The target was a DUF1540 domain-containing protein from Actinomycetes, possibly a single domain of it.

Target sequence: MQLPVISECAAESCAYNNDHTCHAVAITVGDLSDPVCETFMSADMEGGEPSVTGRVGACKMADCRHNTGLECHAPSITVGYERESVDCLTYAQA

Starting minibinder sequence: QSKREREVEEFVQELKDKYVKEGESPEETRLLVIRDAFKKRALKGDLNQEMAKLLNEVIKKIV

Folding the sequences together gives this model.
Amino acid sequence: MQLPVISECAAESCAYNNDHTCHAVAITVGDLSDPVCETFMSADMEGGEPSVTGRVGACKMADCRHNTGLECHAPSITVGYERESVDCLTYAQA
Amino acid sequence: QSKREREVEEFVQELKDKYVKEGESPEETRLLVIRDAFKKRALKGDLNQEMAKLLNEVIKKIV
Repeated sequence: MQLPVISECAAESCAYNNDHTCHAVAITVGDLSDPVCETFMSADMEGGEPSVTGRVGACKMADCRHNTGLECHAPSITVGYERESVDCLTYAQA
Repeated sequence: QSKREREVEEFVQELKDKYVKEGESPEETRLLVIRDAFKKRALKGDLNQEMAKLLNEVIKKIV
């Protein structure tokens, strides 16, 4: 089984973001009813693993067409600003 | 090191050891450990931001 990569992240204020690449080991998507990147961290210092591109560890958005058993099965996802939060932009209600 | 951190480290180490014993490559082991650790917590309803951060740090360290 393959975990989707974060192919691009526009949230440049995130500690895991470097040059639109996510360097977290994995992210969690979803908070209540919002497909937010729950792993987002606004910080002055860089985090994560420089040689790693982040993957979706779990997705709590059970109503997303890509979600089966809290796993994302999209080929990849993008993350960016949506209104006032950093969201999975690939989210699509089934 | 807190009790919660130690328990998470032991769990991640057990997952790693399982897949290594099954003969998975290092790269596949890492992906399988990520999937199992995050999915298990999400299904239990205890994958909050702090737990996800701890999983990231532990997997980075051990796997």

All structures and outcomes were computed rather than measured, with the effect of each substitution inferred from a model's assessment of the predicted interface.

## Candidate 1: Binder position 11

When the binder's phenylalanine 11 was changed to tyrosine, the predicted complex was about as tight as before. Neither ring, on the first helix, made a consistent contact with the target, so the added hydroxyl presumably had nothing to recognize. The starting sequence remained the working design.

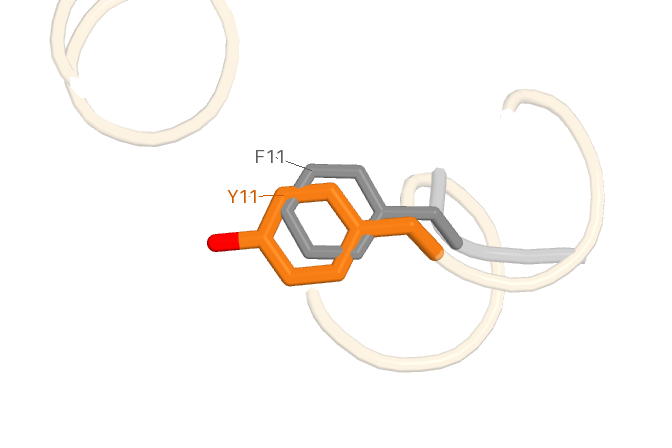
Phenylalanine 11 (gray) to tyrosine (orange), with no target residue near enough to appear in the blue used for the target in close-ups. Only one of the repeated predictions is pictured each time, with dashes for its possible hydrogen bonds; the discussion ignores those that don't recur across predictions.

## Candidate 2: Binder positions 34 and 47

Changing isoleucine 34 to leucine and leucine 47 to alanine could be called neutral for predicted binding. On the second helix, Leu34 lay against target Leu3 and Val25, as isoleucine had. In the following loop, Ala47 gave up contact with target Thr28 but kept the backbone hydrogen bond to target Lys60, which needs no long side chain. The pair was not retained.

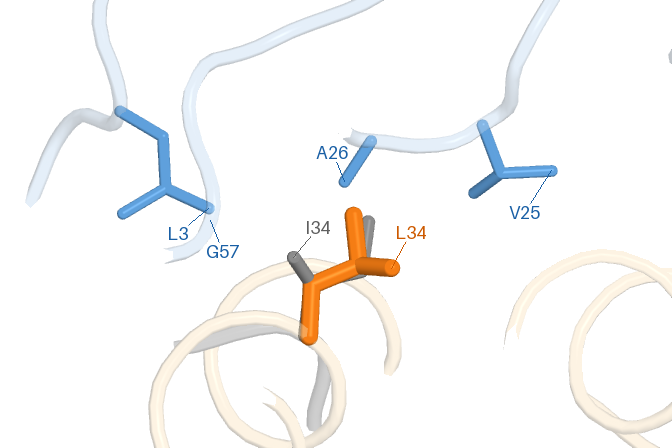
Isoleucine 34 to leucine, beside target Leu3, Val25, Ala26 and Gly57.

## Candidate 3: Binder position 56

Asparagine 56 to tyrosine was a large loss for predicted binding. From the third helix, Asn56 had hydrogen-bonded to the backbone of target Val25 and Ala26. The variant could not be placed reliably, but a bulky ring would plausibly be a poor replacement for a small amide fitted against the main chain.

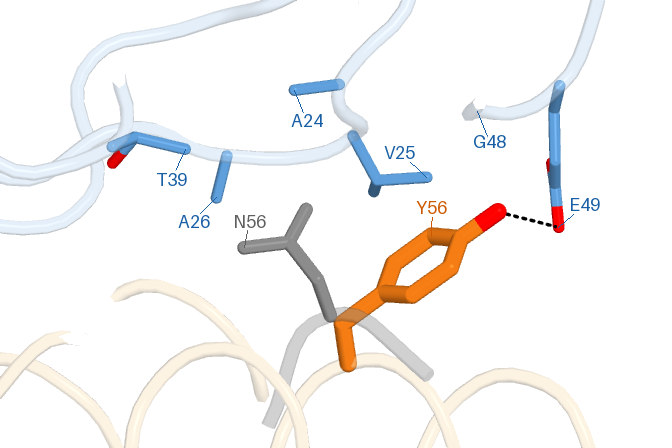
Asparagine 56 to tyrosine, with target Ala24, Val25, Ala26 and Thr39 among its neighbors.

## Candidate 4: Binder positions 38 and 60

As far as predicted binding went, phenylalanine 38 to tyrosine with lysine 60 to leucine was neutral. Tyr38, on the second helix, covered target Ala26 and Gly57 as phenylalanine had. On the third helix, Leu60 traded lysine's hydrogen bond to the backbone of target Gly48 for packing against target Val25 and Glu49. Neither substitution was tested alone or carried forward.

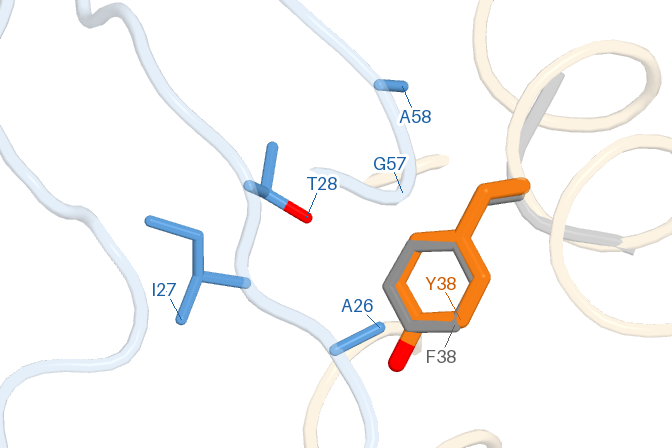
Phenylalanine 38 to tyrosine, near target Ala26, Thr28, Gly57 and Ala58.

## Candidate 5: Binder position 31

When leucine 31 to lysine was introduced, modelled affinity was essentially unchanged. Leu31, on the second helix, had rested against target Arg55. Lysine preserved that contact, reached target Met1 and Leu3, and hydrogen-bonded to the Met1 backbone. The cost of bringing a positive charge toward arginine may have offset these additions, and leucine stayed.

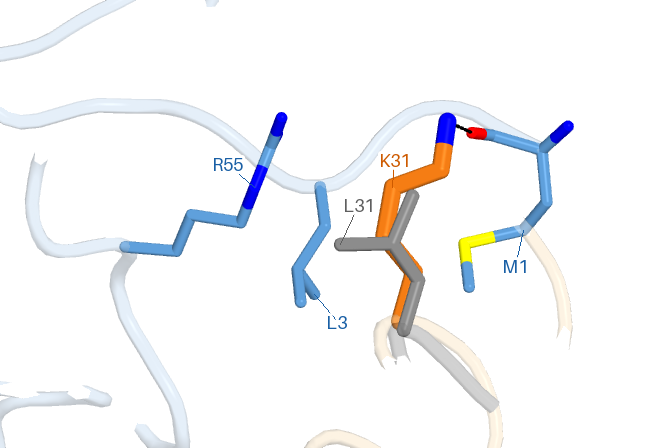
Leucine 31 to lysine, beside target Met1, Leu3 and Arg55.

## Candidate 6: Binder position 48

Asparagine 48 to phenylalanine could be described as neutral for computed binding. Both versions of this loop residue only grazed target Glu38 and Lys60. The ring apparently found no nonpolar surface to cover near those charged side chains, and it was not kept.

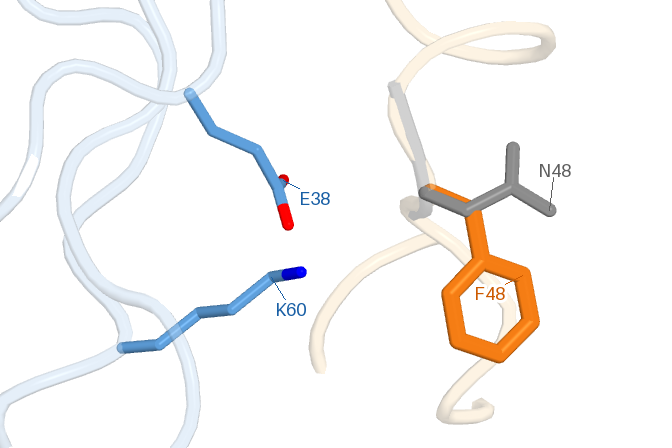
Asparagine 48 to phenylalanine, near target Glu38 and Lys60.

## Candidate 7: Binder positions 47 and 56

Leucine 47 to proline with asparagine 56 to proline was a severe loss for predicted binding. No dependable arrangement of the complex emerged. Proline at 56 removed the amide that had engaged target Val25 and Ala26 and may have distorted the helix. At 47 it may have strained the loop that bonded to target Lys60. Either could have been responsible.

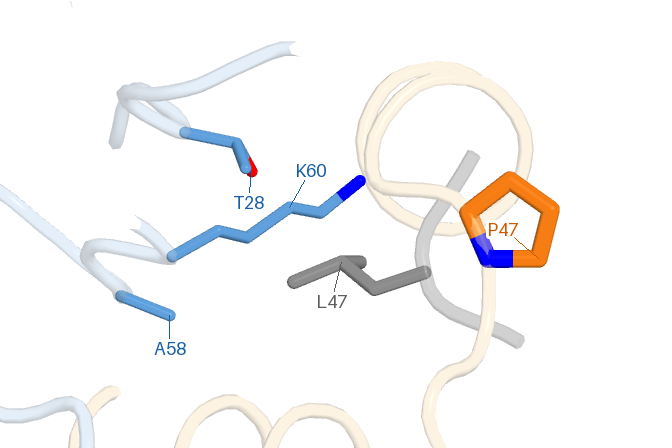
Leucine 47 to proline, overlaid on the working design's pose, with target Thr28, Ala58 and Lys60.

## Candidate 8: Binder position 56

For predicted binding, asparagine 56 to lysine was highly detrimental. The model left the binder's placement uncertain. Asparagine can both donate and accept hydrogen bonds, whereas the longer lysine side chain only donates. Together with the tyrosine result, this suggested that the target backbone at Val25 and Ala26 called for a compact amide.

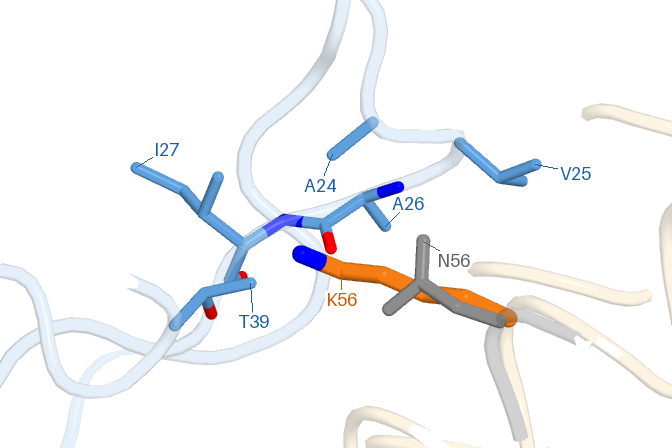
Asparagine 56 to lysine, overlaid on the working design's pose, near target Val25, Ala26, Ile27 and Thr39.

## Candidate 9: Binder position 39

When lysine 39 was changed to methionine, the predicted complex was weaker. Lys39, on the second helix, had formed a salt bridge with target Glu71. Methionine touched more of the target, at Ala58, Leu70 and Glu71, but could not pair with the carboxylate. The charge seemed to be worth more than the extra packing, and lysine stayed.

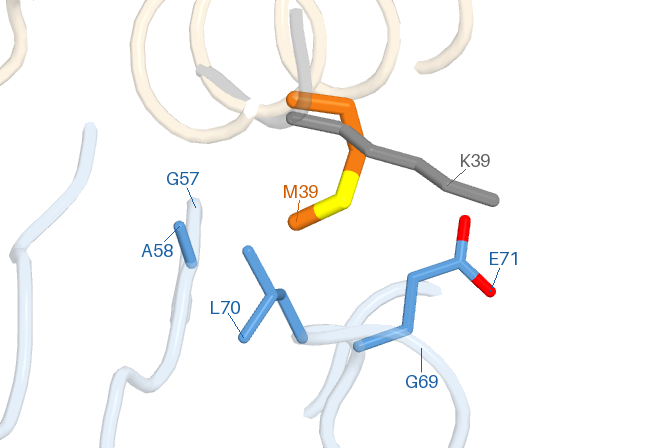
Lysine 39 to methionine, beside target Ala58, Gly69, Leu70 and Glu71.

## Candidate 10: Binder position 31

Leucine 31 to isoleucine counted as neutral for modelled binding. Isoleucine maintained the contact with target Arg55 and added one with target Leu3. As with lysine, touching more of this region brought no evident benefit, and the working design was unchanged.

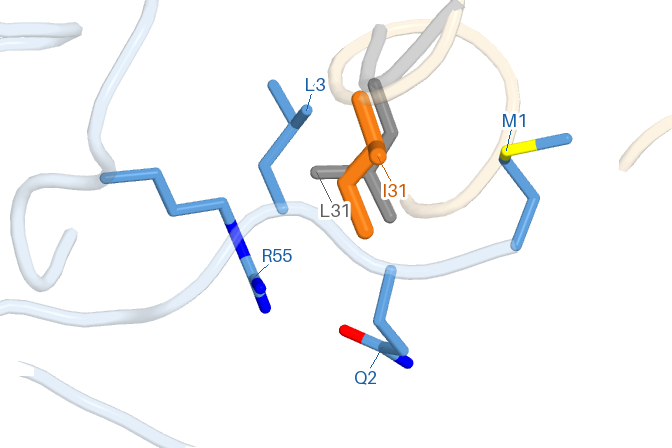
Leucine 31 to isoleucine, with target Met1, Gln2, Leu3 and Arg55.

## Candidate 11: Binder position 38

Phenylalanine 38 to tryptophan was a gain for predicted binding. The larger ring still covered target Ala26 and Gly57, extended to Ala58, and hydrogen-bonded to Thr28. Such small residues leave room for a broad aromatic face, and the indole NH offers a donor that phenylalanine lacks. Tyrosine had made neither added contact, so both shape and donor placement probably mattered. Trp38 entered the working design.

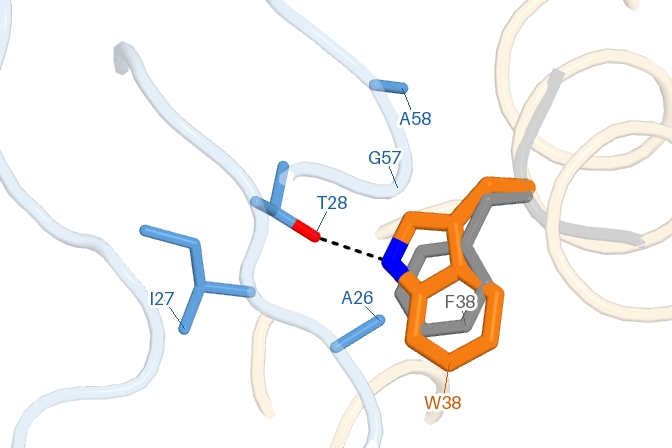
Phenylalanine 38 to tryptophan, with target Ala26, Thr28, Gly57 and Ala58.

## Candidate 12: Binder position 60

In terms of computed binding, lysine 60 to isoleucine was beneficial. The hydrogen bond to the backbone of target Gly48 gave way to close contact with target Val25, Gly48 and Glu49. Burying this surface probably outweighed a bond from a flexible lysine. Leucine, tried alongside Tyr38, had neither engaged Gly48 nor brought a gain, so shape may have counted too. Ile60 joined Trp38 in the working design.

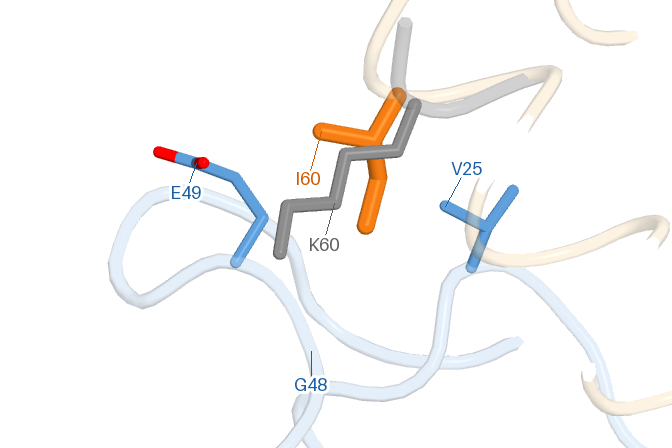
Lysine 60 to isoleucine, beside target Val25, Gly48 and Glu49.

## Candidate 13: Binder positions 34 and 43

When isoleucine 34 to aspartate and leucine 43 to isoleucine were introduced, the predicted complex was far weaker. Its geometry was unreliable. Ile34 had sat against target Leu3 and Val25, and Leu43, further along the same helix, against target Leu70. A carboxylate in a nonpolar patch was the likelier cause, although the substitutions were not separated.

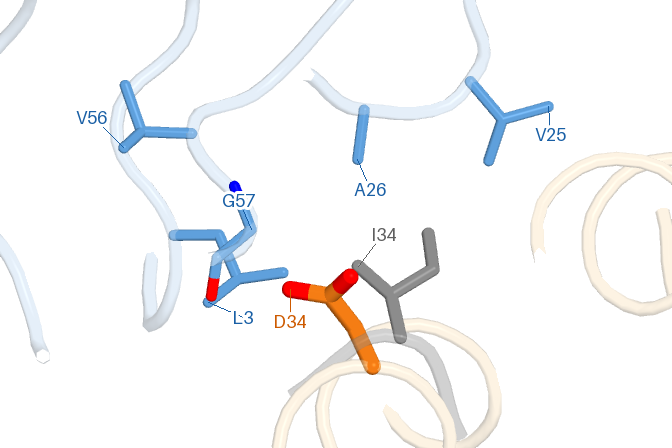
Isoleucine 34 to aspartate, overlaid on the working design's pose, near target Leu3, Val25, Ala26 and Val56.

## Candidate 14: Binder position 34

Isoleucine 34 to leucine, now alone, could be called a setback for predicted binding. Both isomers met target Leu3 and Val25, so the contacts did not explain the decline. The same substitution had been tolerated alongside Ala47 in the starting sequence, suggesting that its effect depended on the rest of the binder. Ile34 stayed.

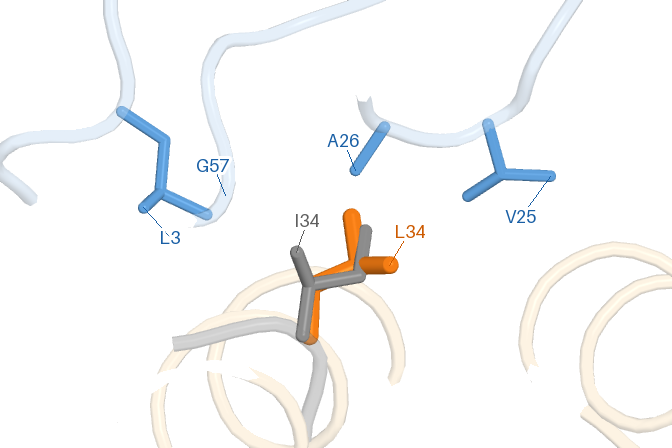
Isoleucine 34 to leucine, with target Leu3, Val25, Ala26 and Gly57.

## Candidate 15: Binder positions 48 and 52

Asparagine 48 to lysine with alanine 52 to histidine was a large loss for modelled binding. Lys48 made no lasting target contact. On the third helix, Ala52 had only brushed target Thr28 and Thr39, whereas histidine pressed against both and Glu38, and hydrogen-bonded to Thr28.

Meanwhile, binder Leu47 lost its backbone hydrogen bond to target Lys60, and binder Gln49 its bond to the backbone of target Glu38. The ring may have wedged its neighbors away, though a contribution from Lys48 could not be excluded.

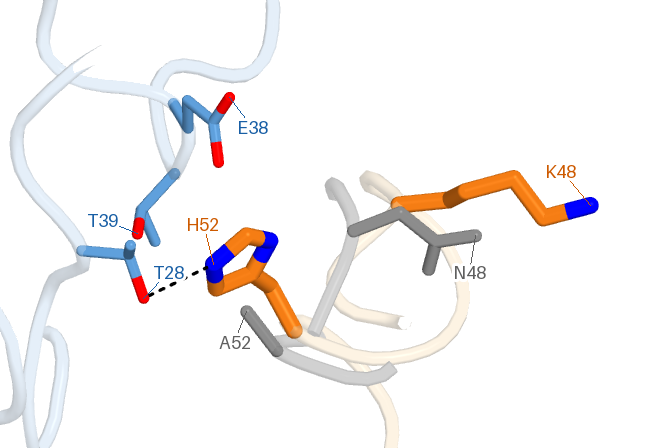
Alanine 52 to histidine and asparagine 48 to lysine, with target Thr28, Glu38 and Thr39.

## Candidate 16: Binder positions 47 and 49

As far as predicted binding went, leucine 47 to valine with glutamine 49 to asparagine was detrimental. Val47 lost both the contact with target Thr28 and the backbone bond to target Lys60. Asn49 no longer made glutamine's hydrogen bonds to the backbone of target Glu38 and Phe40, and binder Trp38 lost its bond to target Thr28. Shorter side chains may have loosened this whole region, but their separate effects were unknown.

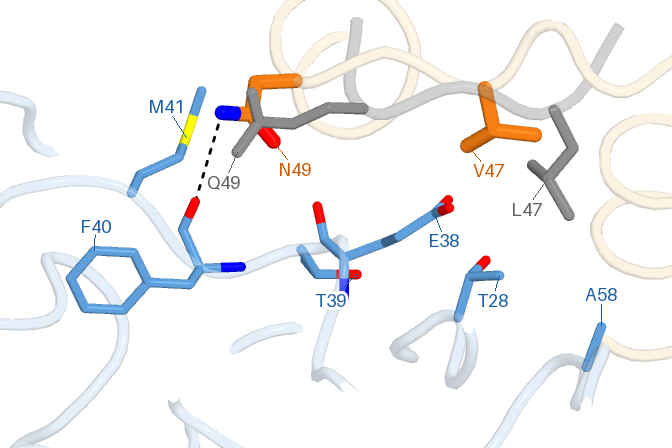
Glutamine 49 to asparagine and leucine 47 to valine, near target Thr28, Glu38, Thr39, Phe40 and Met41.

## Candidate 17: Binder positions 31 and 52

When leucine 31 to lysine was combined with alanine 52 to leucine, the computed complex was much weaker. Lys31 sat close to the like charge of target Arg55. Leu52 leaned on target Thr39, while binder Leu47 again lost its backbone bond to target Lys60. Since Lys31 alone had been tolerated in the starting sequence, crowding at 52 was a reasonable suspect, possibly compounded by repulsion.

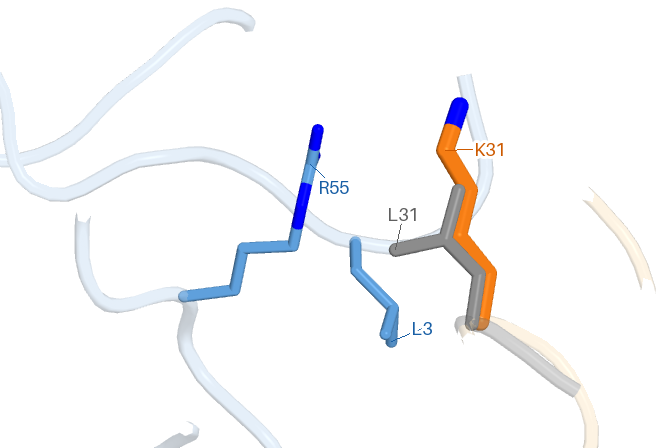
Leucine 31 to lysine, beside target Leu3 and Arg55.

## Candidate 18: Binder positions 31 and 38

Leucine 31 to lysine with tryptophan 38 to phenylalanine amounted to a major setback for predicted binding. Phe38 surrendered the hydrogen bond to target Thr28 and the contact with target Ala58. Lys31 reached target Met1 and Leu3 but again lay near the positive Arg55. Undoing the tryptophan gain probably explained part of the loss, and charge repulsion may have added to it.

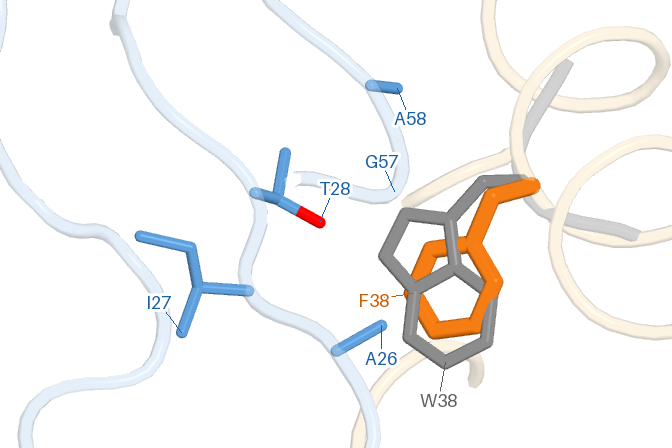
Tryptophan 38 to phenylalanine, with target Ala26, Thr28, Gly57 and Ala58.

## Candidate 19: Binder positions 12 and 52

Valine 12 to isoleucine with alanine 52 to asparagine was a gain for predicted binding. Position 12, on the first helix, had no persistent target contact before or after. Asn52 settled against target Thr39 and hydrogen-bonded to it, as well as to the side chain and backbone of target Thr28.

Binder Gln49 lost its bond to the backbone of target Glu38, but binder Leu47 kept the backbone bond that had vanished in the His52 and Leu52 candidates. A small amide therefore seemed well suited to the two threonines, although an indirect effect of Ile12 remained possible. Both substitutions were kept.

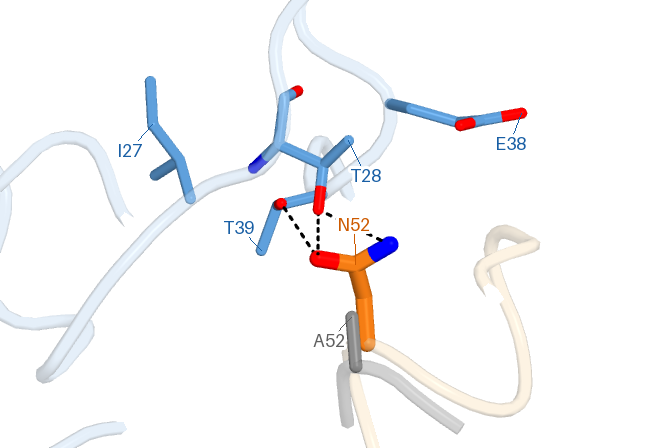
Alanine 52 to asparagine, with target Ile27, Thr28, Glu38 and Thr39.

## The resulting design

Candidate 19 was the best design overall, with a confidently modelled interface and far better predicted binding than the start. It carried valine 12 to isoleucine, phenylalanine 38 to tryptophan, alanine 52 to asparagine and lysine 60 to isoleucine.

Final sequence: QSKREREVEEFIQELKDKYVKEGESPEETRLLVIRDAWKKRALKGDLNQEMNKLLNEVIIKIV

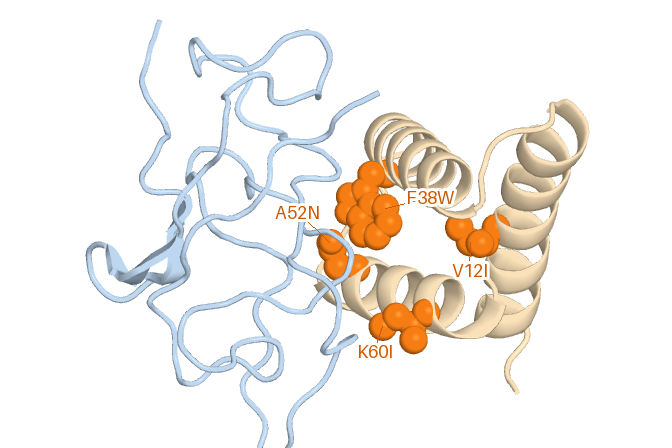
The final complex, with the target pale blue, the binder pale orange, and the side chains that differ from the start as orange spheres.

## What the predictions favored

The binder's second and third helices and their connecting loop carried the interface. For nonpolar contact, the predictions favored isoleucine at binder positions 34 and 60, both against target Val25, and tryptophan at 38, spread over target Ala26, Gly57 and Ala58 and bonded to Thr28.

For polar recognition, they favored asparagine at 56 against the backbone of target Val25 and Ala26, and lysine at 39 opposite target Glu71. On the less direct evidence of paired substitutions, they also favored asparagine at 52 for the target's threonines, glutamine at 49 for its reach to the target backbone, and a loop that preserved the backbone bond from position 47 to target Lys60. Binder positions 11, 31 and 48 tolerated the single substitutions tried without benefiting from them.

The changes to avoid were replacing binder Asn56, removing the charge at 39 and, in the improved design, even exchanging Ile34 for leucine. Paired substitutions also argued against a negative charge at 34, bulky residues at 52, shortening 47 and 49 together, and giving up Trp38 while placing lysine at 31. Added contacts did not ensure tighter predicted binding: the favored side chains matched the local shape and polarity of the target while leaving the main neighboring hydrogen bonds intact.